The target is a bacterial nuclear transport factor 2 family protein: MPQHNPREASQQLLDWNRRHLTAHGPLDEAAIAEVFASQFTVKANGRLHPANHRNYLEFLENFRRDIRQIDYDIHETVAEGDNAVLAITAHVTRLNADVDRFEAMLMLSFDQEGLVTLWHEVYVRS

The starting binder is a nanobody, numbered sequentially along its chain: QVQLQESGGGLVQAGGSLRLSCAASGSLEDFDIVGWYRQAPGKQREFVAISVFGYTSYAGSVKGRFTISRDNAKNTVYLQMNSLEPEDTAVYYCNVMTPSDSYWGQGTQVTVSA

All structures and binding effects described here are computed predictions, not measurements.

The first candidate combines E29D in CDR1, V52Y in CDR2, and S100Y and S102R in CDR3. The original residues meet the target's R47, F63, H49 and P50, and E58, respectively. It is predicted to bind far worse. No reliable pose emerges, so contacts cannot explain the loss.

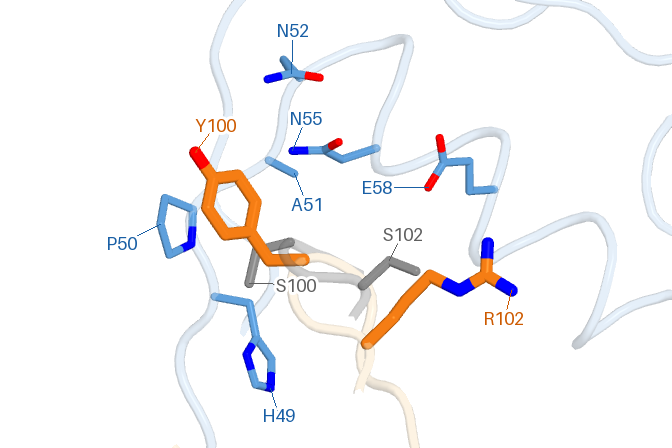
S100Y and S102R near the target's H49, P50 and E58, with old side chains gray, new ones orange and target residues blue. Only one of the repeated predictions is pictured each time, with dashes for its possible hydrogen bonds; a bond that most other predictions lack is treated as absent in the text.

Next come D30Y, Y55D, T98H and P99L, spread over all the CDRs. D30 grazes the target's R47, Y55 lies against D66 and R94, T98 against H49, and P99 sits in a pocket formed by V42, H49, Y56 and F59. The set is expected to hurt badly. Again the pose is too uncertain to interpret.

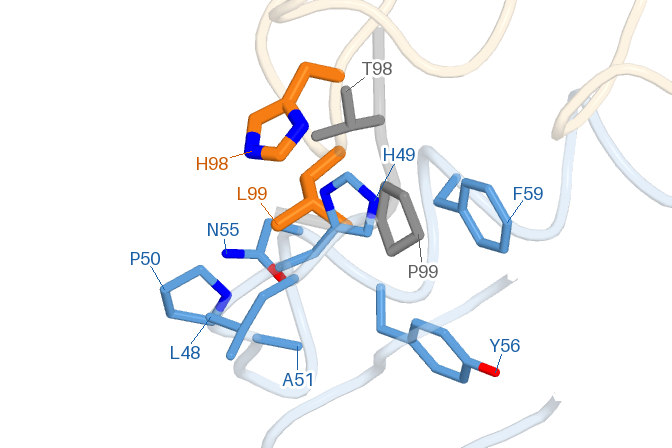
P99L and T98H by the target's H49, Y56 and F59.

F53D, Y55S and P99I alter that pocket residue and CDR2, where F53 rests on the target's F59 and F63. The combination is predicted to be neutral, and the starting design remains the incumbent. D53 barely reaches the target, S55 hydrogen-bonds to D66, and I99 keeps proline's partners. Gains may offset the lost aromatic packing.

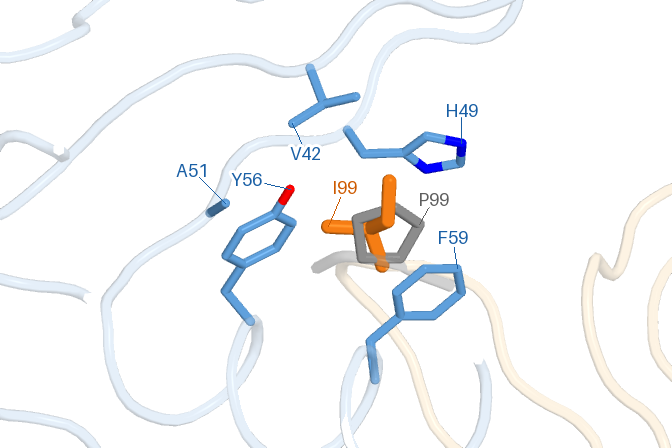
P99I among the target's V42, H49, Y56 and F59.

Another candidate carries D30T, S57H and S100T. In CDR2, S57 only brushes the target's R65 and D66, while S100 lies on H49 and P50. These mutations are predicted to weaken binding. All add contacts, including a hydrogen bond from H57 to the target's R94, but the binder's I50 and Y55 lose some packing, which may outweigh the additions.

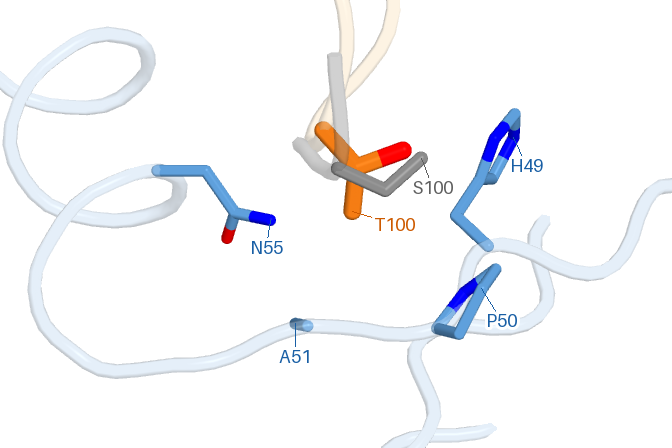
S100T beside the target's H49, P50, A51 and N55.

P99F alone puts an aromatic ring where proline meets the target's V42, H49, Y56 and F59. It is expected to reduce affinity sharply. The ring reaches on to A44, while the binder's D32 leaves F59 and S100 trades packing on P50 for a hydrogen bond. Phenylalanine is probably too bulky to fit without disturbing its neighbors.

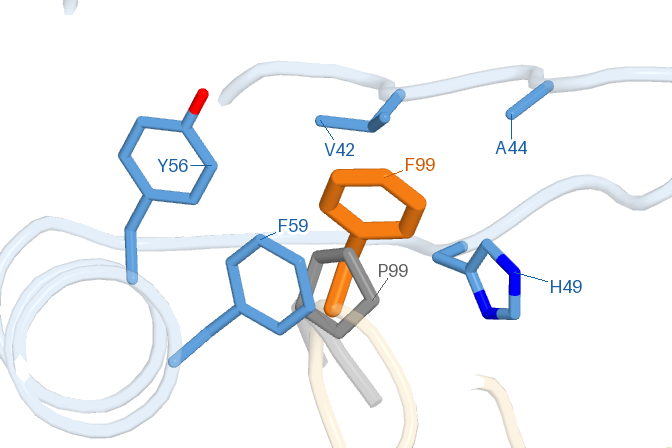
P99F among the target's V42, A44, H49, Y56 and F59.

D32E, I50R, Y55F and T56I follow. In CDR1, D32 forms a salt bridge with the target's R47; in CDR2, I50 lies against N62 and R65, and Y55 and T56 border D66. The candidate is predicted to bind worse. E32 keeps the bridge, but F55 moves to other partners and I56 has no lasting contact. R50 bonds to the backbone of the target's N62 yet sits close to R65, a plausible source of repulsion.

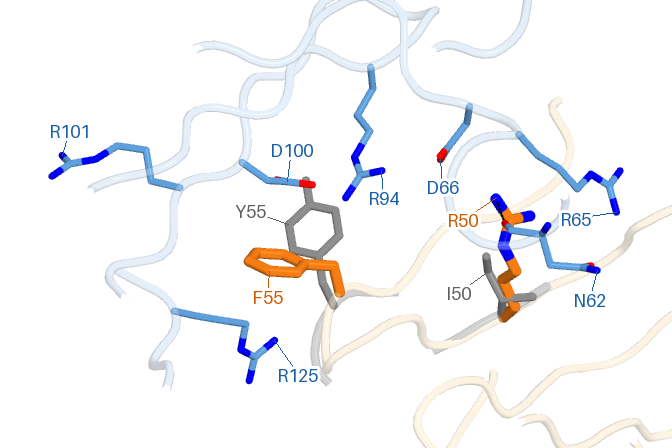
Y55F and I50R near the target's N62, R65, D66 and D100, with the old binder laid onto the new pose.

D30R, P99I and S102N change a residue skimming the target's R47, the pocket proline, and a serine hydrogen-bonded to E58. Together they are predicted to be beneficial, and this candidate becomes the incumbent. R30 bonds to R47 through the backbone, N102 barely meets E58, and the binder's S100 gains a hydrogen bond to H49. Isoleucine may fill the pocket better than proline, though its contribution is not isolated.

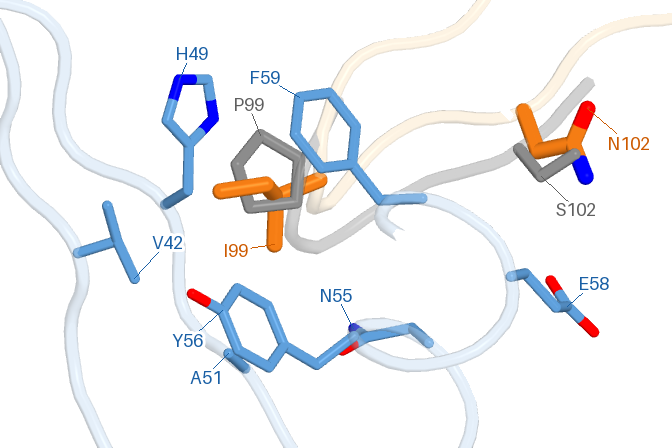
P99I and S102N near the target's V42, H49, Y56, E58 and F59.

R30D and I99P reverse part of that change, alongside Y55S and S57V. The outgoing residues touch the target's R47, the pocket, D66 and R94, and R65, respectively. Predicted binding is essentially unchanged, so the incumbent stays. S55 loses contact, but V57 meets the target's D66 and the binder's N102 bonds to E58, perhaps in compensation.

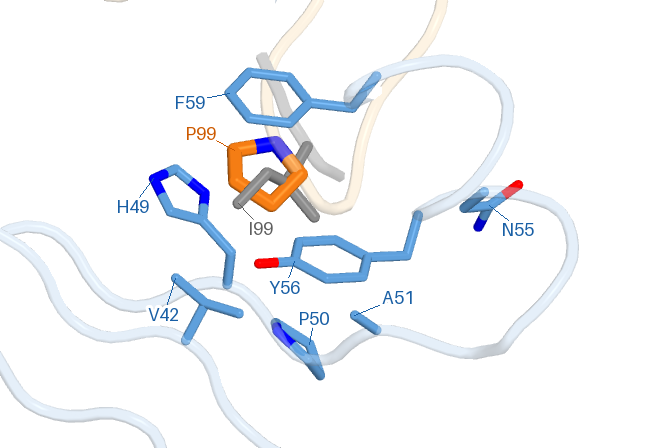
I99P among the target's V42, H49, Y56 and F59.

R30S, V52F and Y55L replace residues touching the target's R47, F63, and D66 and R94, respectively. They are expected to hurt. F52 still lies on F63, but S30 and L55 scarcely reach the target. A greasy leucine seems poorly suited to the charged patch around D66.

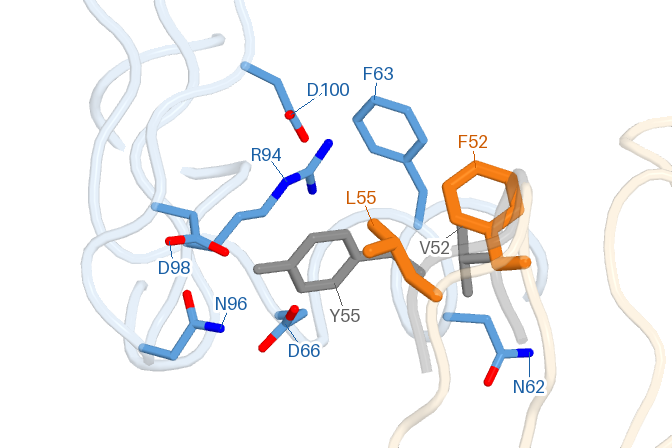
Y55L and V52F near the target's F63, D66, R94 and D100.

I50Q acts alone on a CDR2 residue that now rests against the target's N62. It is predicted to strengthen binding and is carried forward. Q50 hydrogen-bonds to R65 and the backbone of N62, and the binder's framework Y37 gains a bond to R65. An amide probably suits this polar stretch of helix because it donates and accepts hydrogen bonds without arginine's positive charge.

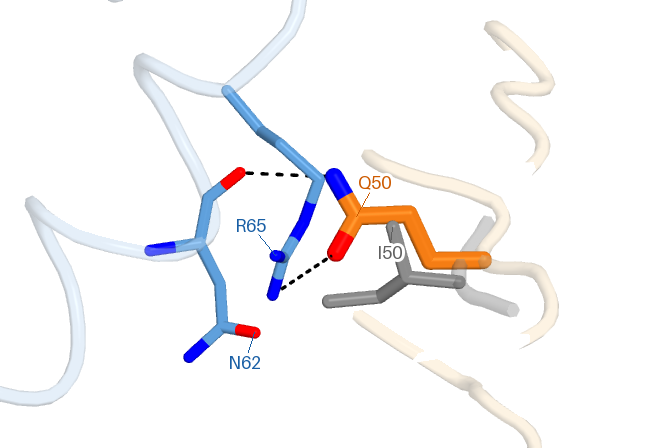
I50Q beside the target's N62 and R65.

F53Y adds a hydroxyl to the ring lying on the target's F59 and F63. The mutation is predicted to be neutral and is not kept. Y53 retains F63 but not F59, suggesting some latitude at this position.

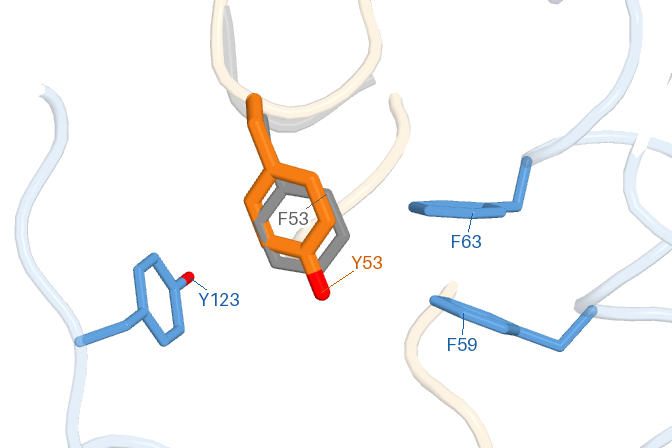
F53Y near the target's F59, F63 and Y123.

The next candidate combines F31Y, Y55R, S57N and T98V. F31, in CDR1, has no lasting contact; Y55 lies on the target's D66 and R94, S57 on D66, and T98 on H49. This set is expected to enhance affinity and becomes the incumbent. R55 forms a salt bridge with D66 despite nearby R94, N57 and V98 keep the old partners, and Y31 grazes R47. The new charge pair is a likely contributor, though it is not tested alone.

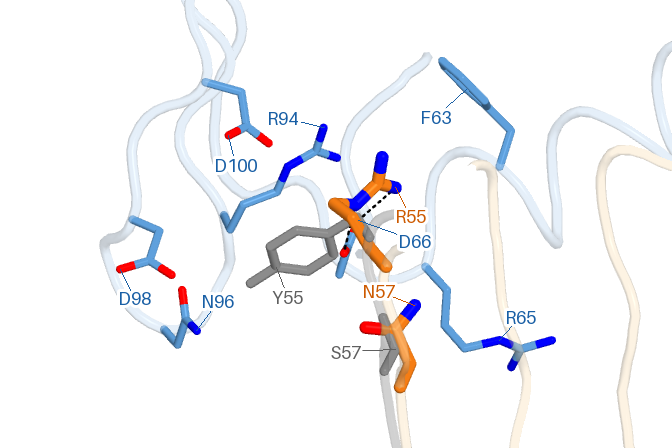
Y55R and S57N near the target's D66, R94 and D100.

I33Y enlarges a CDR1 residue resting on the target's F59 and N62, while R55T and N57R shift the arginine along CDR2 beside D66. The result is predicted to bind much worse. R57 pairs with the target's D66 and D100, T55 bonds to R125, and Y33 reaches F63. However, the binder's D32 loses its bridge to R47 and F53 leaves F59, so the larger ring may be disrupting the central fit.

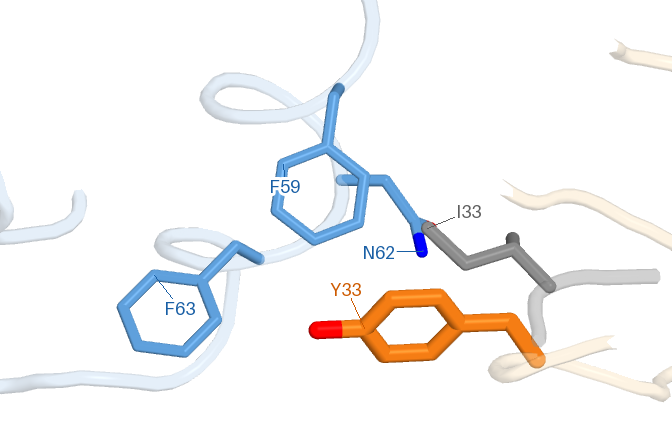
I33Y against the target's F59, N62 and F63.

Y31Q and V52T change residues that only brush the target's R47 and its N62 and F63, while I99F changes the pocket isoleucine. The candidate is predicted to be strongly deleterious. Q31 stays peripheral and T52 loses contact. F99 keeps the pocket partners, but the binder's R30 and F53 let go of R47 and F59. As with P99F, crowding is a plausible cause.

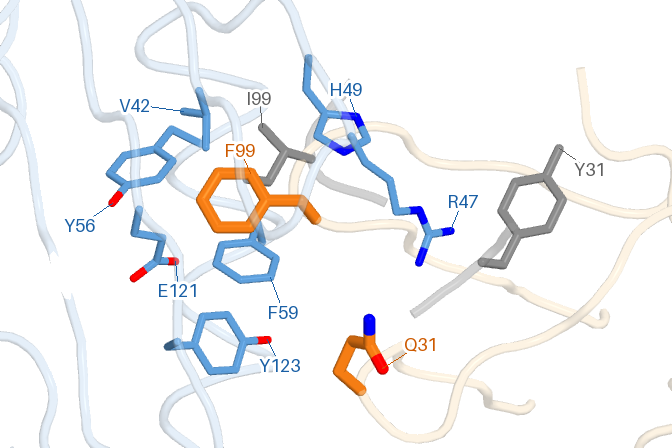
I99F and Y31Q near the target's V42, R47, H49, Y56 and F59.

R30D, R55Y and I99P restore starting residues at the backbone bond to the target's R47, the salt bridge to D66, and the pocket. They are predicted to weaken binding greatly. D30 barely meets R47, Y55 offers D66 a hydrogen bond instead, and P99 keeps the pocket contacts. Since R30D and I99P appeared in an earlier neutral candidate, the lost salt bridge is a reasonable suspect.

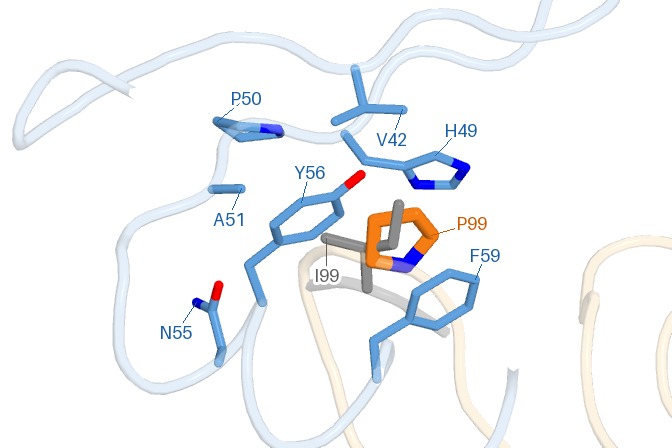
I99P within the target's V42, H49, Y56 and F59.

Q50Y, R55Y and V98H replace the amide bonded to the target's N62 and R65, the arginine paired with D66, and the valine on H49. A large drop in affinity is predicted. With no dependable pose, the cause remains open.

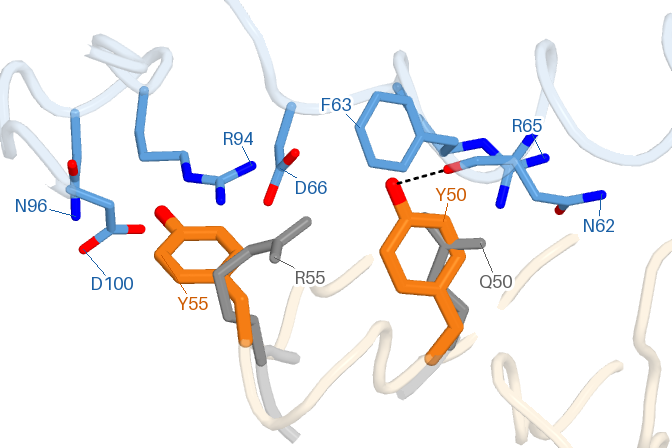
R55Y and Q50Y near the target's N62, R65, D66 and R94.

R30L changes only the CDR1 residue whose backbone bonds to the target's R47. It is expected neither to help nor to hurt, and the incumbent stands. L30 keeps the bond, suggesting that arginine's charge is dispensable here.

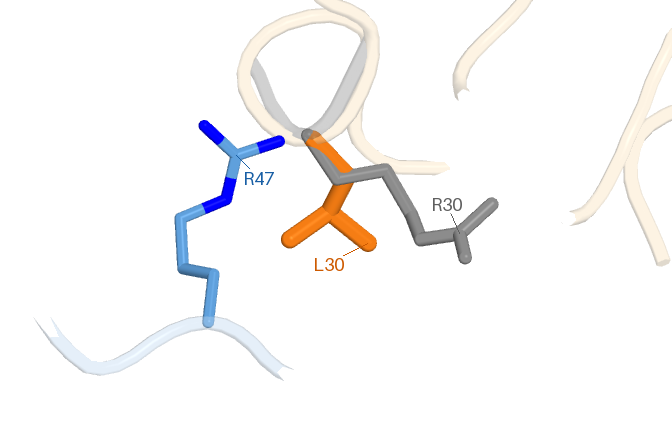
R30L beside the target's R47.

The best design overall carries D30R, F31Y, I50Q, Y55R, S57N, T98V, P99I and S102N. Its interface is modelled with confidence, and it is predicted to bind far better than the start: QVQLQESGGGLVQAGGSLRLSCAASGSLERYDIVGWYRQAPGKQREFVAQSVFGRTNYAGSVKGRFTISRDNAKNTVYLQMNSLEPEDTAVYYCNVMVISDNYWGQGTQVTVSA

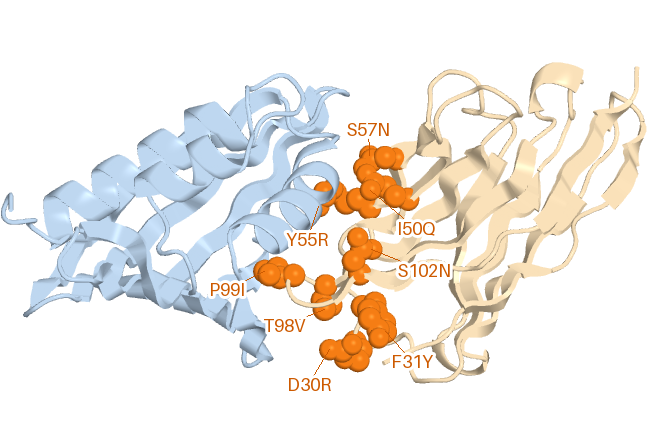
The final complex, with the target pale blue, the binder pale orange and side chains that differ from the start as orange spheres.

The predictions favor a hydrophobic center with well-matched polar edges. The target's pocket of V42, H49, Y56 and F59 accepts isoleucine or proline at binder position 99. The binder's I33, F53 and M97 cover the surface around the target's F59, with V98 against H49.

At the edges, the clearest preference is for an uncharged amide at binder position 50, bonding with the target's N62 and R65 alongside framework Y37. The best design also sets R55 against the target's D66, D32 against R47 and N102 against E58, while position 30 contributes through its backbone and tolerates leucine.

The predictions argue most directly against phenylalanine at binder position 99. Evidence from combined mutations also discourages tyrosine at 33, arginine or tyrosine at 50, and histidine at 98. Extra contacts appear to be of little use when they come at the cost of the existing fit.